# Mutating a nanobody against Regulator of nucleoside diphosphate kinase

The starting design was a 121-residue nanobody, modelled with its three CDR loops and part of its framework against Regulator of nucleoside diphosphate kinase from Rubripirellula obstinata. All structures and effects on binding described here were computational predictions, and none was measured.

Target sequence: MLPDIITMNSTIELIDLDRDESETLTLVYPDEASSAEGKLSILSPLGSELLGRRVGESVTLHLLQRETRKRVQKVAFQPERVGAFNL

Starting nanobody: QVQLVESGGRLVQTGGSLRLSCAASGDTFSLYAMGWFRQAPGKEREFVAAILWSNGRTYYADSVAGRFTISRDNAKNTVALQMNSLKPEDTAIYYCAAANILGSISLEWYWGQGTQVTVSS

Computed backbone of the complex, before any changes:
């Protein structure tokens, strides 16, 4: 059975619960972050809330006097579980 | 505006240990995270370790996990990086970094001057 927990380098499908829109992001270390490539830094407010979450869980961010709600819809295979995947 | 002052870089032998320290001053009221990046000659700067200020959660690059430990030294906006089992590949200029939130996916980073760590064989 595939793990459903978000770890480093997981590719994650999130659904915005207020807009019913989905997005796909990959959770990366800060030096690899790129919004154009959908690479989300683990240190960002959103990224830090996602690490360790499971499919079906929701995260809520209270940032800049706004509430953002997202649900983890899908997590793909994570290369980091096999180690040095792109040496 | 945040100012960062690193200390502790020096020459050590392979297998040795070293502790770096960094103090943040200035406008630290909204400090979100502090951490360390490093840059070896001819390479791009890479992430090493960070700690989130609100909850103390730590993050490490794969290359240093289990060997390096980031910690907050006290309530003075100071972080330390304990580096154990040093390898020649750890040779680099180590930069202290601090971050403020710009948005849900973005941070504003501030950088120190860097401190040289050299690991000899």
């Amino acid at each position: 059975m595939l793990p459903d927990i978000i770890t480093m380098n997981s590719t994650i499908e999130l659904i915005d619960l207020d807009r019913d829109e989905s997005e796909t992001l990959t959770l990366v270390y800060p030096d690899e972050a790129s919004s154009a490539e959908g690479k989300l830094s683990i240190l960002s407010p959103l990224g830090s809330e996602l690490l360790g979450r499971r499919v079906g869980e929701s995260v809520t961010l209270h940032l800049l006097q706004r509430e953002t709600r997202k649900r983890v819809q899908k997590v793909a295979f994570q290369p980091e579980r096999v180690g040095a995947f792109n040496l | 505006q945040v100012q960062l002052v690193e200390s502790g870089g020096r020459l050590v032998q392979t297998g040795g240990s070293l502790r770096l320290s960094c103090a943040a001053s200035g406008d630290t009221f909204s400090l979100y995270a502090m951490g360390w990046f490093r840059q070896a000659p001819g390479k791009e700067r890479e992430f090493v370790a960070a700690i989130l200020w609100s909850n103390g959660r730590t993050y490490y690059a794969d290359s240093v996990a289990g060997r390096f430990t980031i910690s907050r030294d006290n309530a003075k906006n100071t972080v330390a990086l304990q580096m154990n089992s040093l390898k020649p590949e750890d040779t680099a200029i180590y930069y202290c970094a601090a971050a403020n939130i710009l948005g849900s996916i973005s941070l504003e980073w501030y950088w120190g001057q860097g401190t040289q760590v050299t690991v000899s064989s």

Residues were numbered sequentially along each chain, without an antibody numbering scheme. Binder Tyr32, Ala50, Tyr59, Leu107 and Trp109 surrounded Leu43, in a target loop. CDR3 reached target Leu40, Pro45, Leu46 and Leu63, while framework Phe37, Phe47, Tyr60 and Asp62 met target Tyr29, Pro30 and Asp31. Each mutant was built from, and compared with, the best design so far, called the baseline.

## 1. CDR3 positions 101 and 104

Mutating Ile101 to Val and Ser104 to Val strengthened predicted binding. Val101 still rested on target Pro45 and Leu63. Val104 kept the backbone hydrogen bond to target Leu46 and added packing against Leu46 and Thr68, plausibly because valine suited this nonpolar patch better than serine. Neither mutation was tested alone, and both entered the baseline.

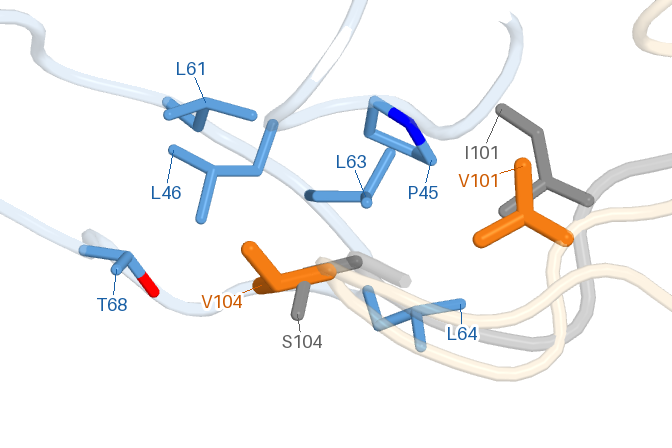
Ile101 to Val and Ser104 to Val near target Pro45, Leu46, Leu63 and Thr68, with old side chains gray, new ones orange and target residues blue. Here and below, any dashes link polar atoms that lie close in one sampled model; the discussion ignores those that don't recur across predictions.

## 2. CDR3 positions 103 and 104

Gly103 to Asp with Val104 to Leu left predicted binding about the same. Asp103, like glycine, only grazed the target. Leu104 reached target Leu61 and Leu63, but both it and binder Ile105 lost their packing on target Leu46, suggesting an even trade. The baseline stood.

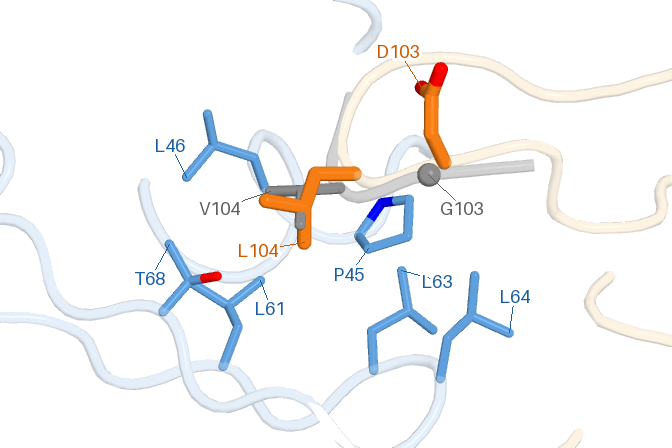
Gly103 to Asp and Val104 to Leu near target Leu46, Leu61 and Leu63.

## 3. Positions 32 and 104

Tyr32 to Asn with Val104 to Ile was disfavored by the calculation. In CDR1, Asn32 kept the hydrogen bond to the backbone of target Leu43 but no longer covered Pro45. Ile104 shifted its packing from target Leu46 to Leu61 and Leu63. Framework contacts with target Tyr29 and Pro30 also diminished, and neither mutation could be singled out.

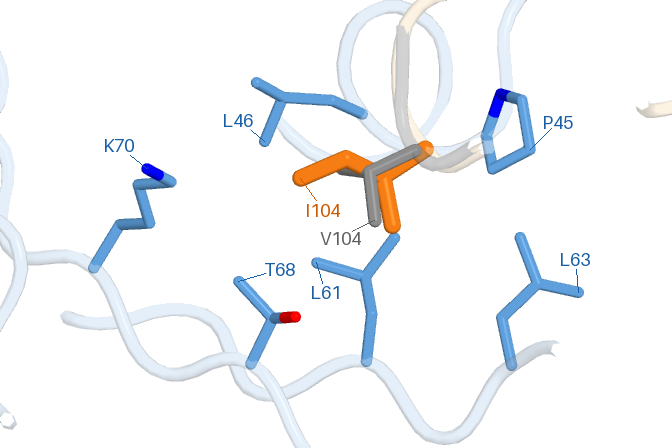
Val104 to Ile near target Leu46, Leu61, Leu63 and Thr68.

## 4. Positions 52, 101 and 103

With Leu52 to Phe, Val101 to Ile and Gly103 to Asp, predicted binding was much weaker. Phe52 in CDR2 pressed on target Leu43 and Ser48, which leucine had only brushed. Ile101 kept valine's partners and Asp103 stayed peripheral, while binder Val104 moved from target Leu46 to Leu63. Crowding by the new ring was possible, but the contacts gave no clear explanation.

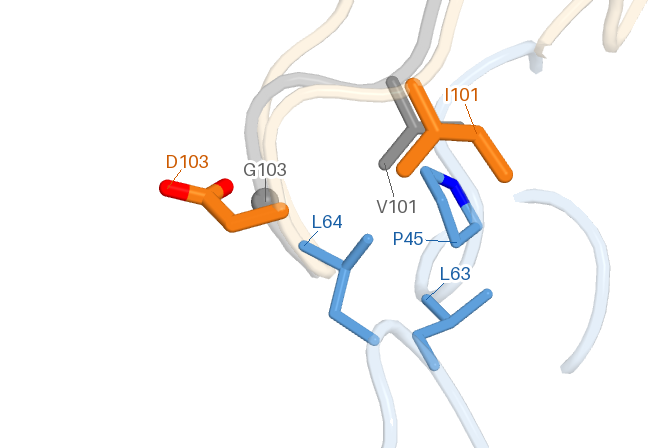
Val101 to Ile and Gly103 to Asp near target Pro45, Leu63 and Leu64.

## 5. CDR2 position 59

The calculation strongly disfavored Tyr59 to Asn, and the complex could no longer be modelled reliably. Tyrosine had lain against target Ile42 and Leu43. A short, polar amide probably could not replace a broad ring on these hydrophobic side chains.

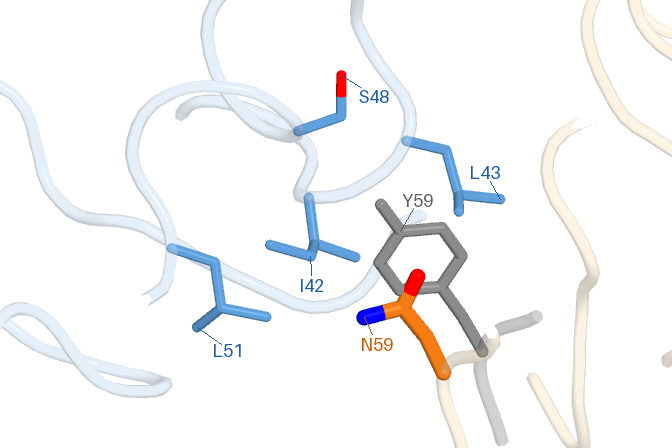
Tyr59 to Asn near target Ile42 and Leu43.

## 6. CDR1 position 32

Tyr32 to Phe weakened predicted binding. The ring still covered target Pro45 and also met Ser44, but without a hydroxyl it could not hydrogen-bond to the Leu43 backbone. That bond appeared to be worth more than the added packing.

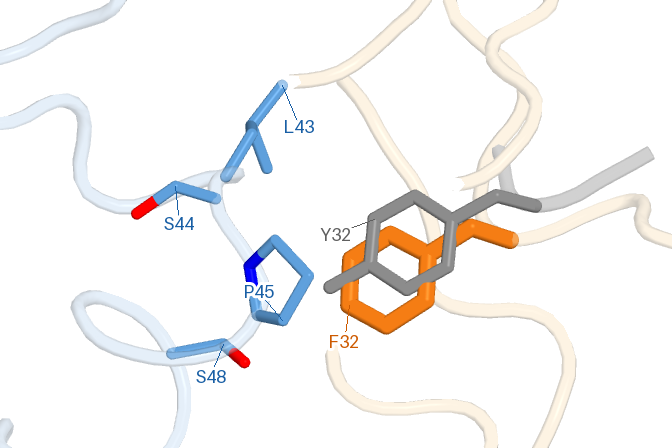
Tyr32 to Phe near target Leu43, Ser44 and Pro45.

## 7. Positions 50, 59 and 102

Combining Ala50 to Met, Tyr59 to Ile and Leu102 to Asn was heavily disfavored by the calculation. No dependable binding orientation emerged. Ala50 and Tyr59 had both touched target Leu43, whereas Leu102 had only skimmed Leu64. Added bulk at 50 or loss of the ring at 59 could each have disturbed the fit.

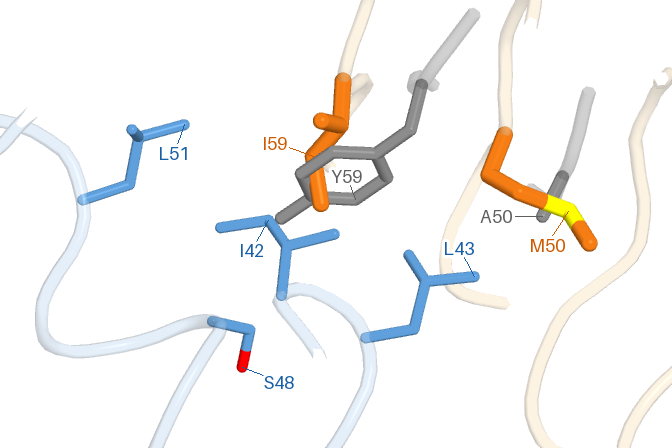
Ala50 to Met and Tyr59 to Ile near target Ile42 and Leu43.

## 8. CDR3 position 105

Ile105 to Val made little difference to predicted binding. Both residues packed against target Leu40 and Leu46, so isoleucine's extra carbon apparently contributed little. The baseline kept Ile105.

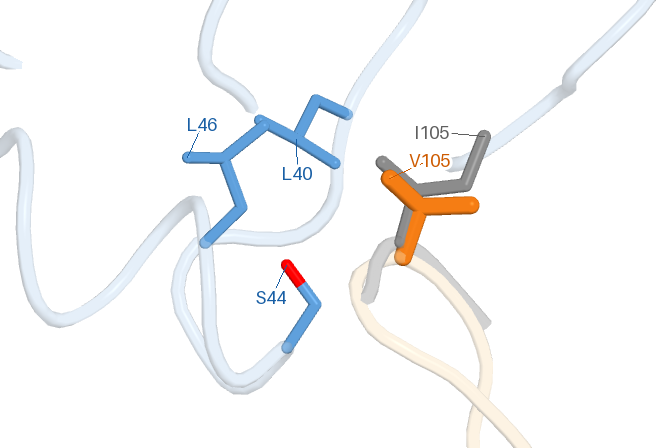
Ile105 to Val near target Leu40 and Leu46.

## 9. CDR3 position 101

Predicted binding fell sharply with Val101 to Met. Methionine touched the same target residues, Pro45 and Leu63, and binder Tyr32 even gained packing on target Leu43. The contacts did not explain the loss, although a long, flexible side chain may have fitted less well than compact valine.

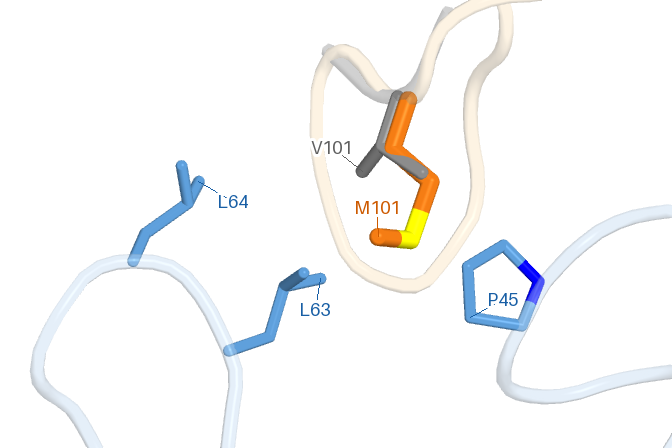
Val101 to Met near target Pro45 and Leu63.

## 10. CDR3 position 102

Leu102 to Tyr gave weaker predicted binding. Neither side chain did more than graze target Leu64, but binder Val104 lost contact with target Thr68. The ring may have altered the loop while gaining nothing itself.

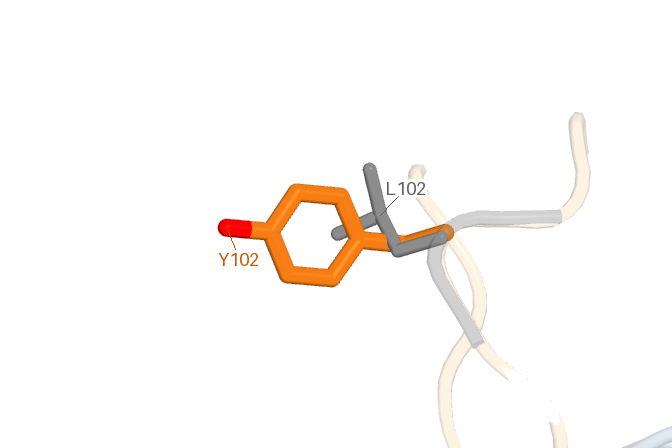
Leu102 to Tyr, with no target residue close enough to be drawn.

## 11. CDR3 position 105

Ile105 to Tyr was favored by the calculation. Tyrosine retained the packing on target Leu40 and Leu46, extended it to Glu23 and Leu25, and hydrogen-bonded to Glu23 and Lys70. A hydroxyl can both donate and accept hydrogen bonds, which likely suited this hydrophobic patch with its charged rim. Tyr105 was carried forward.

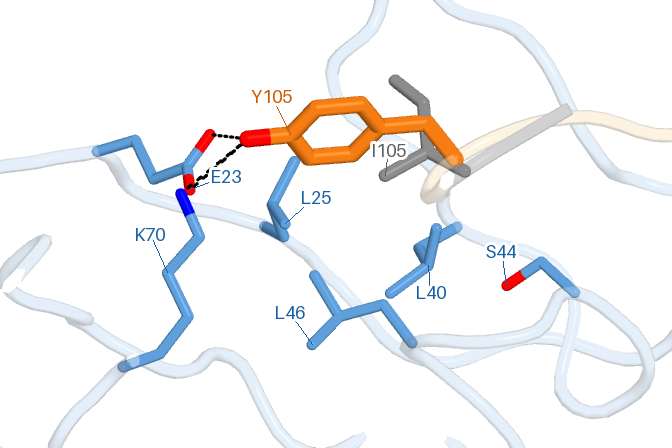
Ile105 to Tyr near target Glu23, Leu25, Leu40, Leu46 and Lys70.

## 12. Positions 52, 103 and 107

Leu52 to Met, Gly103 to Lys and Leu107 to Phe together made predicted binding far weaker. The nanobody's placement became uncertain. Of the replaced residues, only Leu107 had packed firmly, against target Leu43 and Ser44. A ring there might have been too bulky, but all three side chains had changed at once.

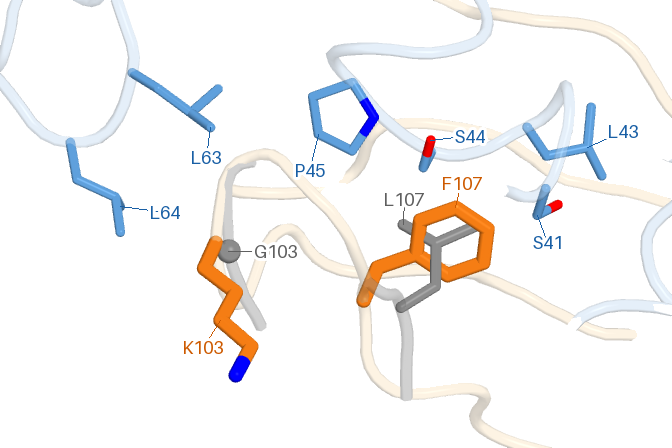
Gly103 to Lys and Leu107 to Phe near target Leu43, Ser44 and Pro45.

## 13. Positions 59 and 101

Tyr59 to Ser with Val101 to Tyr was strongly disfavored by the calculation. Ser59 scarcely reached target Ile42 and Leu43. Tyr101 added target Leu64 to valine's partners, while binder Val104 exchanged target Leu46 for Leu61. Both positions had already responded poorly to single mutations, so either could have contributed.

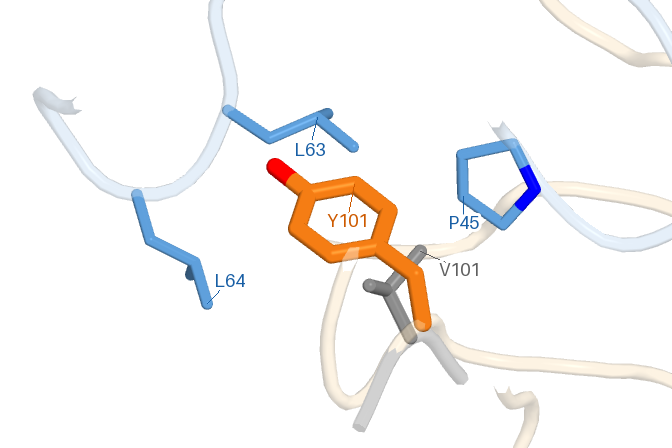
Val101 to Tyr near target Pro45, Leu63 and Leu64.

## 14. Positions 32, 103 and 106

Predicted binding was stronger with Tyr32 to His, Gly103 to Asp and Ser106 to Asn. His32 preserved the hydrogen bond to the target Leu43 backbone but gave up Pro45. Asp103 and Asn106 made only glancing contacts. Elsewhere, binder Leu52 settled onto target Leu43, and Val104 moved its packing from target Leu46 to Leu61 and Leu63. The gain could not be assigned to one mutation, and all three joined the baseline.

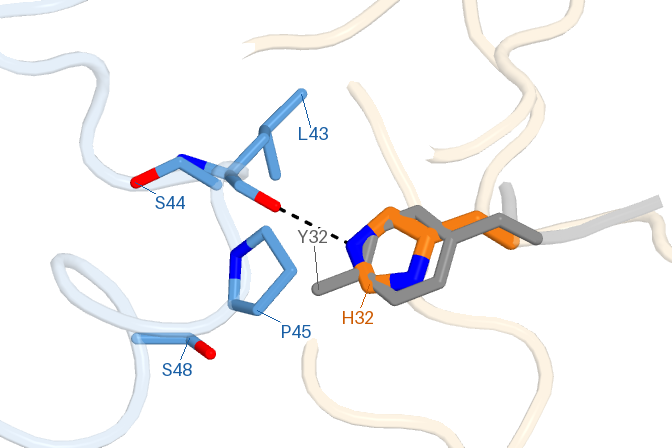
Tyr32 to His near target Leu43, Ser44 and Pro45.

## 15. Positions 52 and 100

The calculation was largely indifferent to Leu52 to Asp with Asn100 to Ser. Asp52 only brushed target Leu43 and Ser48, but binder Ala33 took up packing on Leu43, perhaps compensating. CDR3 position 100 made no stable target contact with either side chain. Neither mutation was kept.

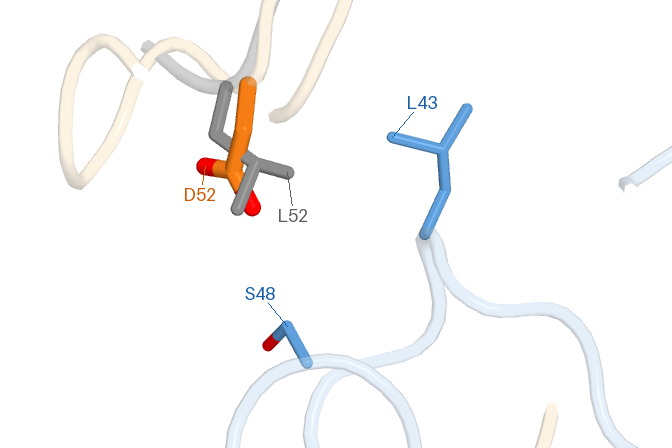
Leu52 to Asp near target Leu43 and Ser48.

## 16. CDR2 position 52

On its own, Leu52 to Asp also left predicted binding essentially unchanged. Binder Ala33 again met target Leu43 as position 52 withdrew. Leucine's contact therefore seemed dispensable, although the baseline retained it.

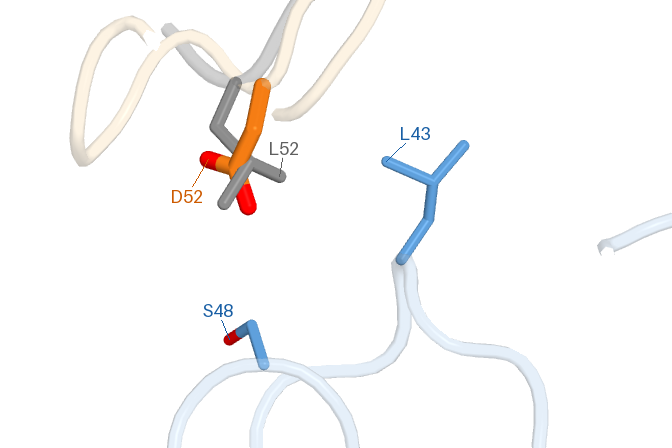
Leu52 to Asp as a single mutation near target Leu43 and Ser48.

## 17. CDR2 position 53

Trp53 to Arg had no appreciable effect on predicted binding. Neither residue touched the target consistently, which probably explained the tolerance for such different chemistry. Binder Leu52 lost its packing on target Leu43, and the mutation was not adopted.

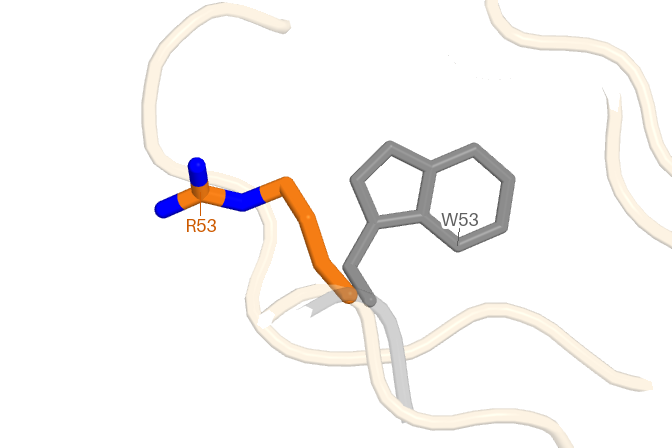
Trp53 to Arg, with no target residue near enough to be shown.

## The final design and what the predictions favored

The best design was mutant 14, carrying His32, Val101, Asp103, Val104, Tyr105 and Asn106. Its interface was modelled with confidence, and its predicted binding was far stronger than at the start.

Final nanobody: QVQLVESGGRLVQTGGSLRLSCAASGDTFSLHAMGWFRQAPGKEREFVAAILWSNGRTYYADSVAGRFTISRDNAKNTVALQMNSLKPEDTAIYYCAAANVLDVYNLEWYWGQGTQVTVSS

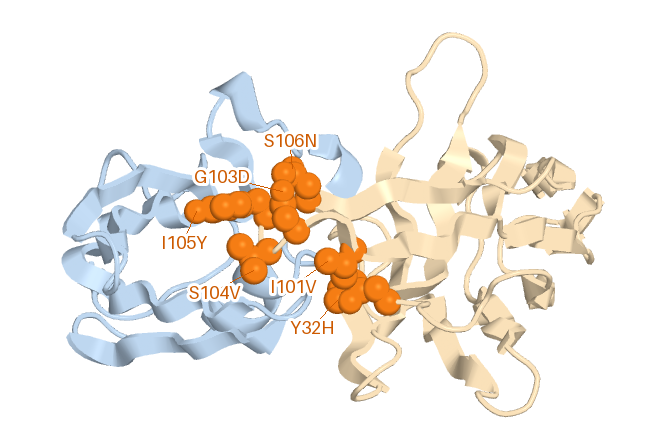
The final complex, with the target pale blue, the binder pale orange and side chains that differ from the start as orange spheres.

The predictions favored a hydrophobic enclosure around target Ile42 and Leu43, formed by binder Tyr59, Ala50, Leu107 and Trp109. Position 32 appeared to need a hydrogen-bond donor for the target Leu43 backbone, as tyrosine or histidine supplied, although that bond did not rescue the asparagine mutant. The unmutated framework residues Phe47, Tyr60 and Asp62 maintained hydrogen bonds to target Tyr29 and Asp31.

In CDR3, the calculation favored compact valine at 101 against target Pro45 and Leu63, and a nonpolar residue at 104 with its backbone bonded to target Leu46. The one isolated gain was tyrosine at 105, which covered target leucines while reaching Glu23 and Lys70. Binder positions 52, 53, 100 and 103 tolerated polar or charged replacements.

The predictions argued against removing the ring at binder position 59, lengthening 101 to methionine or tyrosine, and placing phenylalanine at 32 or tyrosine at 102. Extra bulk at 50, 52 or 107, beside target Leu43, also warranted caution, though it was only tested alongside other mutations.